Scientist: The target is a plasmid stabilization protein from the Microgenomates group, possibly just one domain of it: MYSLTYSPRAQKALRKLPKEYQSLILKKLAALRDNPKPRGYDKIAARMPPLYRIRIGDYRVFYFIDEQLKEVIVVDVKRRTTQTYRH

The starting nanobody, numbered sequentially rather than by an antibody scheme, is: DVQLVESGGGLVQAGGSLRLSCAASGFTFSTAYLYWGRQAPGKGREWVSGISGSEGDTAYASSVKGRFTISRDNAKNTLYLQMNNLKPEDTALYYCVKPTRVRDSFNVGFSPNDYWGQGTQVTVSS

The two are predicted to dock like this:
Amino acid sequence: MYSLTYSPRAQKALRKLPKEYQSLILKKLAALRDNPKPRGYDKIAARMPPLYRIRIGDYRVFYFIDEQLKEVIVVDVKRRTTQTYRH
Amino acid sequence: DVQLVESGGGLVQAGGSLRLSCAASGFTFSTAYLYWGRQAPGKGREWVSGISGSEGDTAYASSVKGRFTISRDNAKNTLYLQMNNLKPEDTALYYCVKPTRVRDSFNVGFSPNDYWGQGTQVTVSS
Repeated sequence: MYSLTYSPRAQKALRKLPKEYQSLILKKLAALRDNPKPRGYDKIAARMPPLYRIRIGDYRVFYFIDEQLKEVIVVDVKRRTTQTYRH
Repeated sequence: DVQLVESGGGLVQAGGSLRLSCAASGFTFSTAYLYWGRQAPGKGREWVSGISGSEGDTAYASSVKGRFTISRDNAKNTLYLQMNNLKPEDTALYYCVKPTRVRDSFNVGFSPNDYWGQGTQVTVSS
């Protein structure tokens, strides 16, 4: 079973979500402890370490897998259609 | 104890090839992320290539992409770097590197707690 940790950026992103989505996303993310490569995962290759992502509703969650330490590190949560222009 | 022992360096003419090896022990090799780094005279340490654990994903610095190939043999606990079409600019001390934590090497960086071998010298003559 993998440990699951969240970067400060990922924690901040999760807190900004509507409460309904926070509970759902956290439940789905807990499943990464048992299987960090669930059906429908993507891998953004050609970088080291590889970045993994999964879709949960309108959101994409980005994470790393450390197989040796058995860690999943969630590094970001983004809305699929979020515009980049912000202050 | 983590041990990393590089070999296979030497003198080679430009355009030539070398294969570096890194014999590893003291950790579970098959799941470890492993890197090659190098240090040319008068320069800082440069990340060259990396390979992931069980899936065998690879990545390369732009200066070596298409010329160098990283690989591993989990049965022999050995990391390799096949270097083709060598250039004088590739002259450096080459190191095998094991990151302590994958998250610390994000964005192609080394961290102070990474394990390094003694290095093997590669010299490319014109």

Where does it sit?

Colleague: On strands and loops of the target, including a nonpolar Met48–Pro49–Pro50 stretch, nearby Phe64 and Ile73, the positive Lys37, Lys43 and Arg47, and a run from Asp66 to Leu69. All three CDRs and framework Trp47 make contact. Every structure and binding change here is a computed prediction, not an observation.

Scientist: What does A59V do in CDR2?

Colleague: Predicted binding is unchanged. Alanine rests against the target's Arg47 and Met48, and valine also reaches Ala46, to no evident benefit. The starting design remains the incumbent, our best so far.

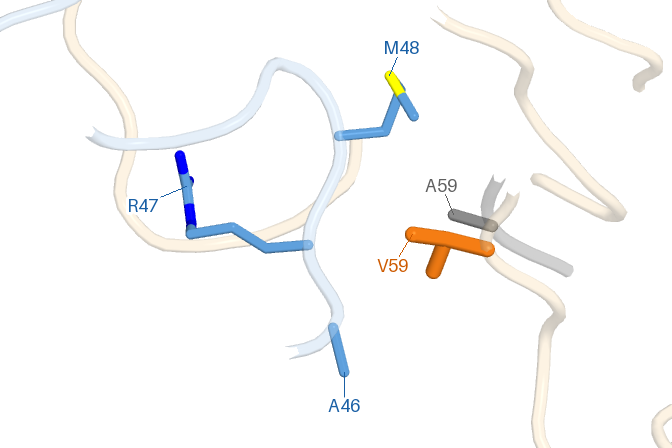
A59V beside target Ala46, Arg47 and Met48, with the old side chain gray, the new one orange and target residues blue. Only one of the repeated predictions is pictured each time, with dashes for its possible hydrogen bonds; only those that persist from model to model count as bonds in the text.

Scientist: And D57G, in the same loop?

Colleague: Predicted binding is greatly reduced. Asp57 lies against the target's Pro50 and forms a salt bridge with Lys43. Glycine yields no reliable pose, plausibly because it removes that charge pair and loosens the loop.

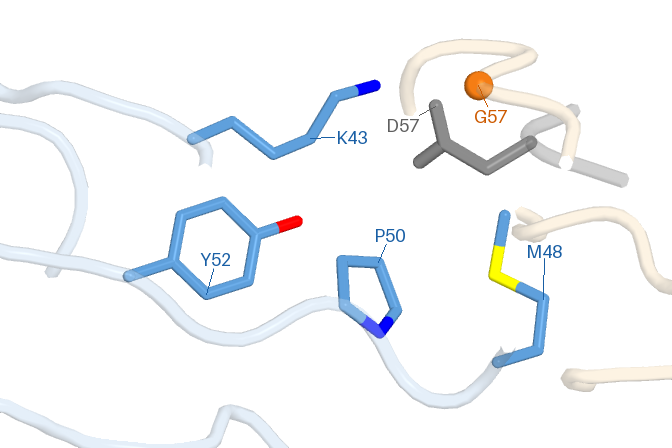
D57G with target Lys43, Met48, Pro50 and Tyr52.

Scientist: How about S54K/K98L/V108L?

Colleague: It underperforms in silico, and its placement is uncertain. In the incumbent, CDR2's Ser54 hydrogen-bonds to target Glu67, CDR3's Lys98 hydrogen-bonds to Gln68, and Val108 makes no lasting contact. Disrupting those bonds could matter, but no single mutation can be blamed.

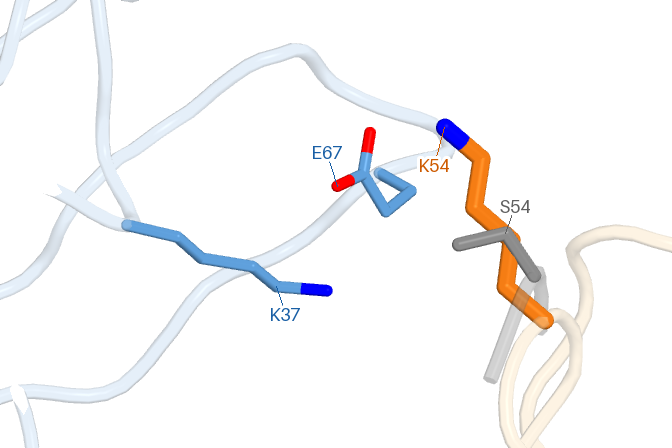
S54K near target Lys37 and Glu67.

Scientist: What happens with T31L in CDR1?

Colleague: Predicted binding is reduced. Thr31 sits against the target's Glu67, and the leucine design has no dependable pose. A larger, greasy side chain may suit that polar spot poorly.

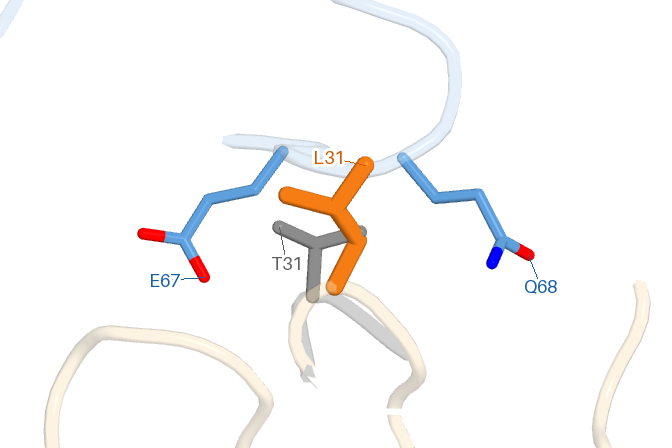
T31L, overlaid on the earlier design's pose, with target Glu67 and Gln68.

Scientist: And V108G in CDR3?

Colleague: That outperforms the incumbent in silico and replaces it. Valine has no steady contact, and glycine only grazes target Met48, so contacts don't explain the gain. Perhaps glycine lets the loop settle more comfortably.

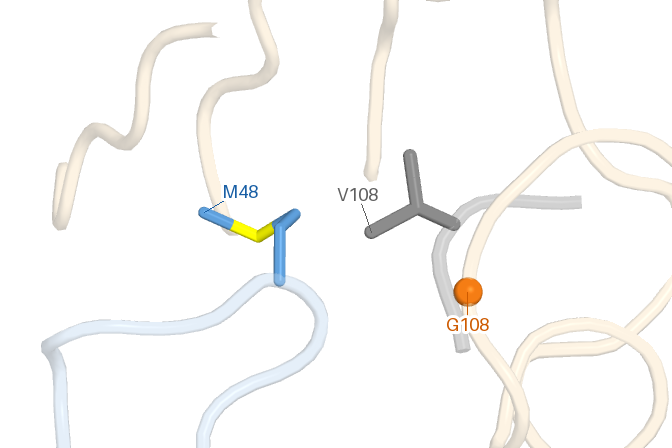
V108G near target Met48.

Scientist: What about S52L in CDR2?

Colleague: Predicted binding is sharply reduced. The binder's Ser52 nestles against target Met48 and Pro50. Leucine might seem a match for such nonpolar neighbors, but no convincing pose emerges, suggesting too little room.

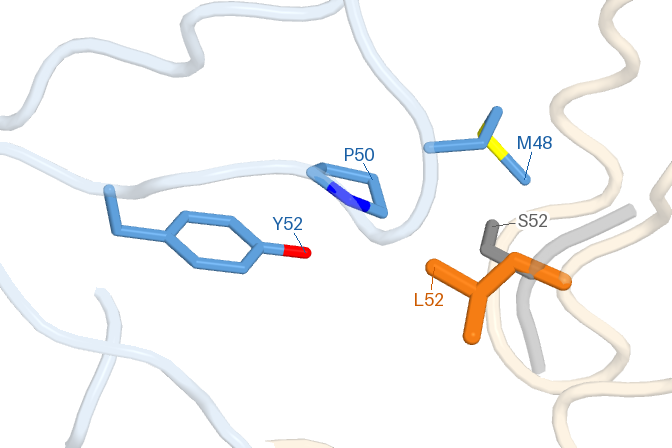
S52L with target Met48, Pro50 and Tyr52.

Scientist: How does A59E/T100W/V102N fare?

Colleague: It underperforms badly in silico, with no trustworthy pose. The incumbent's Ala59 touches target Arg47 and Met48, while in CDR3 Thr100 skims Leu69 and Val102 lies against Pro49 and Asp66. Putting polar groups into packed positions could hurt, as could tryptophan's bulk; the effects can't be separated.

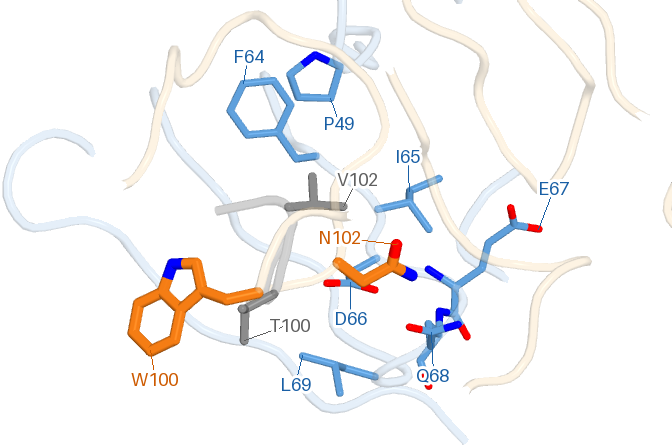
T100W and V102N, overlaid on the earlier design's pose, near target Pro49, Asp66 and Leu69.

Scientist: And F106L in CDR3?

Colleague: Predicted binding is improved, so it joins V108G in the incumbent. Both residues touch target Phe64 and hydrogen-bond to Arg47 through the backbone. With the same contacts, the reason is unclear, though leucine may fit more easily than a rigid ring.

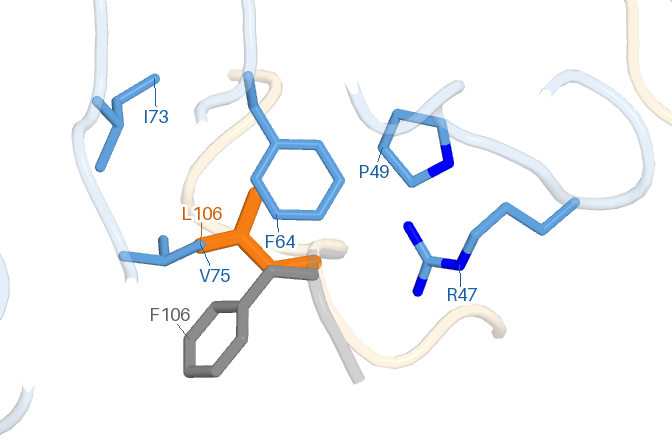
F106L with target Arg47, Pro49, Phe64, Ile73 and Val75.

Scientist: What comes of G53S/E55D/V102P?

Colleague: Predicted binding is heavily reduced, and the pose is unresolved. In CDR2, Gly53 just brushes target Glu67, whereas Glu55 forms salt bridges with Lys37 and Lys43 and hydrogen bonds with Tyr41 and Tyr52. The shorter aspartate may not reach them all. The binder's Val102 also hydrogen-bonds to Asp66 through its backbone, and proline has no amide hydrogen to donate. Any of the three could contribute.

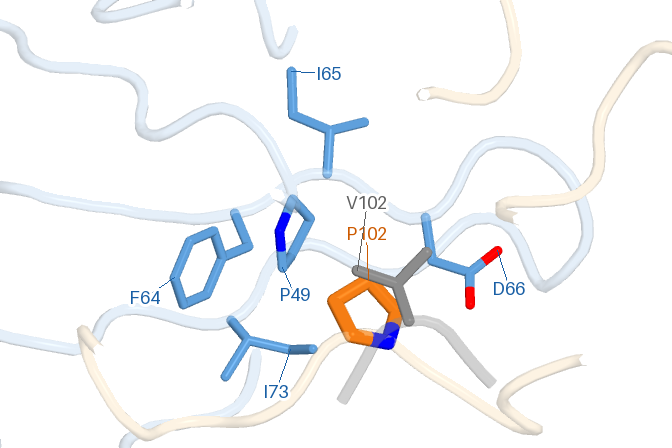
V102P near target Pro49, Phe64 and Asp66.

Scientist: How about R103K in CDR3?

Colleague: It leaves predicted binding unchanged and isn't kept. Arginine hydrogen-bonds to target Thr5, pairs with Glu71 and touches Ile73. Lysine retains only the Ile73 contact, so those polar links apparently add little.

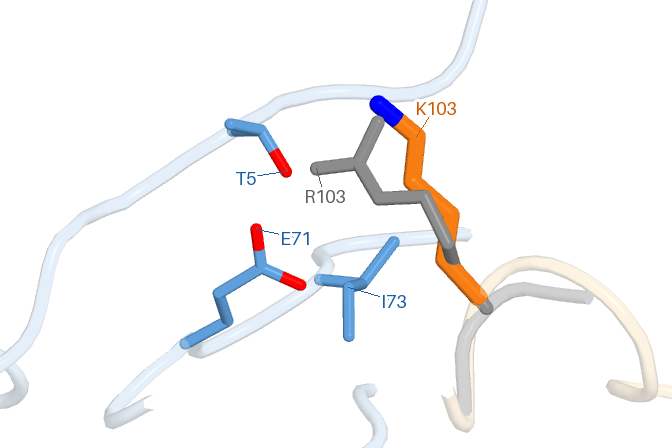
R103K with target Thr5, Glu71 and Ile73.

Scientist: And V102I?

Colleague: Predicted binding is improved, and the incumbent takes it on. Like valine, isoleucine lies against target Pro49 and Asp66 and makes the backbone hydrogen bond to Asp66. There is no new partner, but the extra carbon may fill the space better.

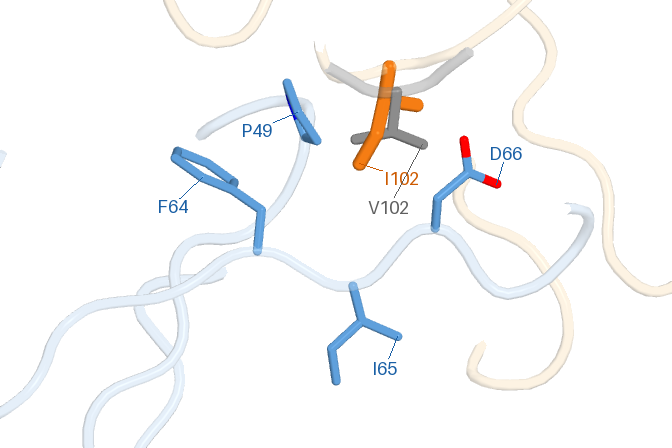
V102I with target Pro49, Phe64, Ile65 and Asp66.

Scientist: What does S54G/R103T/L106V give?

Colleague: A design that underperforms by a wide margin in silico. Gly54 loses serine's hydrogen bonds to target Glu67. Thr103 gives up Glu71 and touches Phe64 and Ile73, while Val106 keeps Phe64 and adds Pro49 but loses the bond to Arg47. The binder's Asn107 and Gly108 gain backbone bonds to Met48, yet Thr28 lets go of Gln68, and Glu55 loses its packing against Lys37 and its bond to Tyr41. The interface seems to shift, with no one mutation clearly responsible.

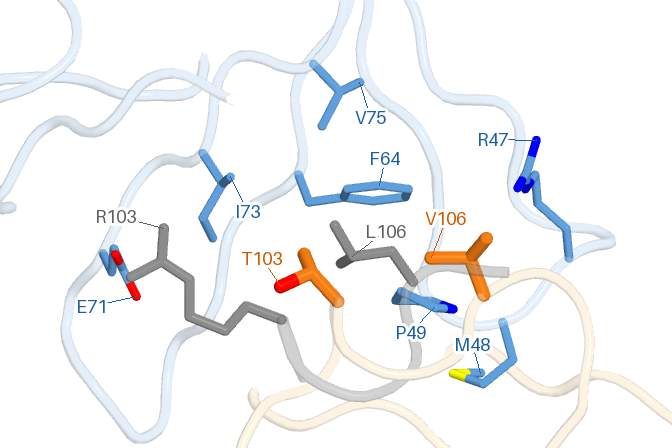
L106V and R103T near target Arg47, Pro49, Phe64, Glu71 and Ile73.

Scientist: What about A59V on the current incumbent?

Colleague: Again predicted binding is unchanged, and it isn't adopted. Valine touches target Arg47 and Met48 just as alanine does, and the binder's Glu55 gains packing against Lys43. Either small side chain seems acceptable.

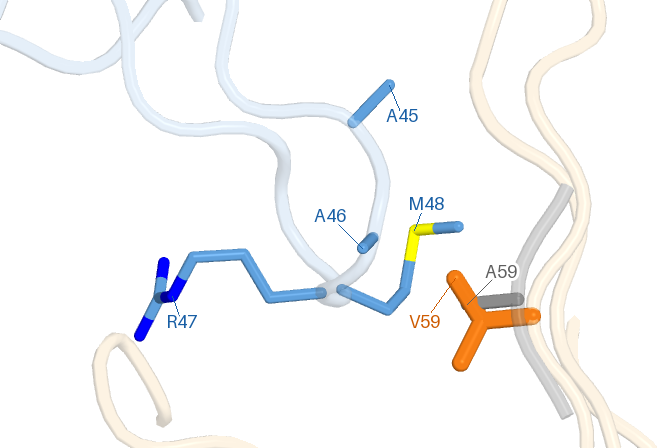
A59V with target Ala45, Ala46, Arg47 and Met48.

Scientist: And Y33L/A59V/S105I?

Colleague: It outperforms in silico, and all three mutations enter the incumbent. In CDR1, Leu33 keeps target Met48 and Pro49 but drops tyrosine's Pro50 contact and its hydrogen bond to the Ile65 backbone. Val59 adds Ala46, and in CDR3 Ile105 settles against Pro49, which serine only grazed. Elsewhere the binder's Ile102 gains Phe64 and Glu55 packs against Lys43, while Asp57 and Arg103 lose some packing. Better nonpolar coverage of Pro49 is a plausible reason. A59V alone is neutral, which points toward the other two or the combination.

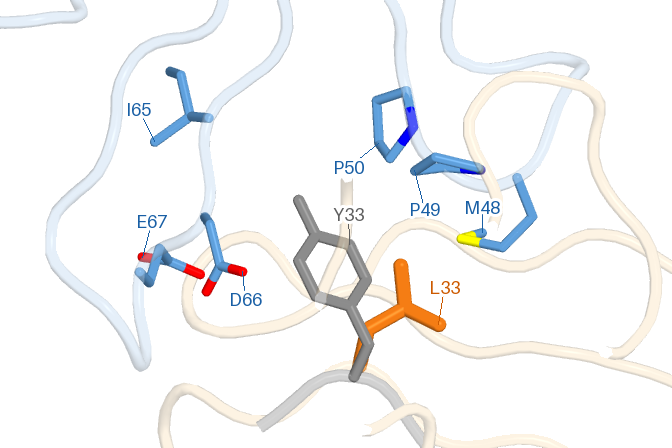
Y33L near target Met48, Pro49, Pro50 and Ile65.

Scientist: How does L33I/V59K/R101K do?

Colleague: Predicted binding is greatly reduced. Ile33 keeps target Pro49 but loses Met48, Lys59 keeps Ala46 and Met48 but loses Arg47, and CDR3's Lys101 loses arginine's contact with Leu69. The binder's Glu55 also loses its Tyr41 bond and its packing against both lysines. New contacts, including a salt bridge from binder Asp104 to Arg47, don't compensate. Lysine may be unwelcome near Arg47, though that isn't tested alone.

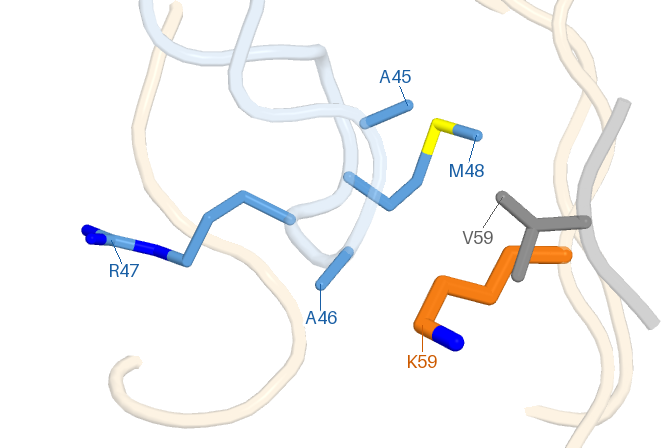
V59K with target Ala45, Ala46, Arg47 and Met48.

Scientist: What about T28A in CDR1?

Colleague: Predicted binding is unchanged, so the incumbent stands. Both residues hydrogen-bond to target Gln68 through the backbone, which presumably makes the side chain dispensable.

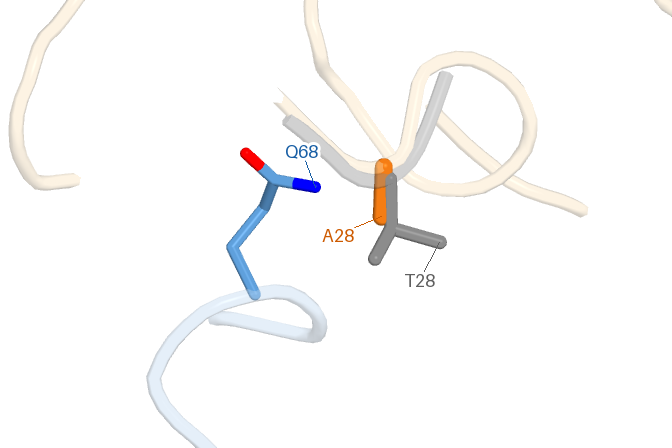
T28A beside target Gln68.

Scientist: And L106R?

Colleague: In silico it underperforms severely. Leucine sits against target Phe64 and Ile73, with a backbone bond to Arg47. Arginine abandons these and lies against Arg47, positive beside positive. The binder's Arg101 and Asp104 gain salt bridges to Glu71 and Arg47, but Glu55 again loses its Tyr41 bond and lysine packing. Lost nonpolar contact and repulsion probably both contribute.

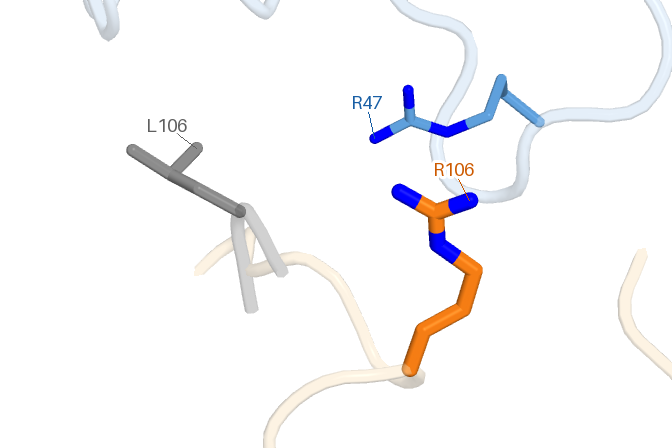
L106R near target Arg47, with the old binder overlaid on the new pose.

Scientist: Which design is best overall?

Colleague: The one carrying Y33L/A59V/V102I/S105I/F106L/V108G, which far outperforms the start in silico and has a confidently predicted interface: DVQLVESGGGLVQAGGSLRLSCAASGFTFSTALLYWGRQAPGKGREWVSGISGSEGDTVYASSVKGRFTISRDNAKNTLYLQMNNLKPEDTALYYCVKPTRIRDILNGGFSPNDYWGQGTQVTVSS

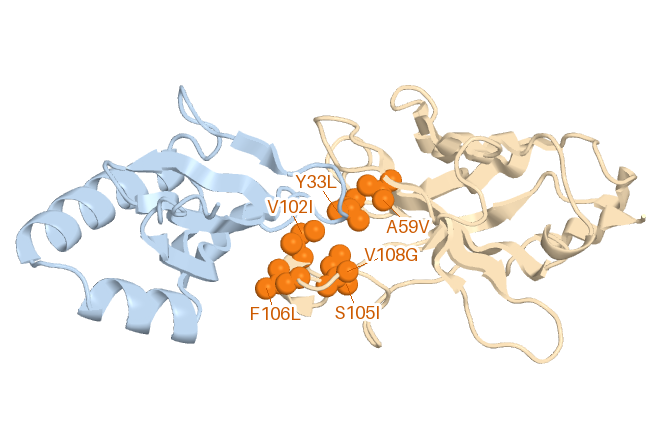
The final complex, with the target pale blue, the binder pale orange and side chains that differ from the start as orange spheres.

Scientist: So what does this target want from a binder?

Colleague: The predictions favor nonpolar side chains around its Met48, Pro49, Phe64 and Ile73: isoleucine at binder position 102, leucine at 106 and, as part of a combination, Leu33 and Ile105. The binder's Tyr35 and Trp47 also cover Met48. Small residues are favored at 52 and 108, and alanine or valine serves at 59.

Around that patch, they favor keeping the binder's Asp57 and Glu55 opposite the target's lysines, and Ser54 against Glu67, though only Asp57 is tested alone. Positions 28 and 103 tolerate alanine and lysine respectively. They disfavor leucine at 31 or 52, glycine at 57, and arginine at 106 beside the target's Arg47.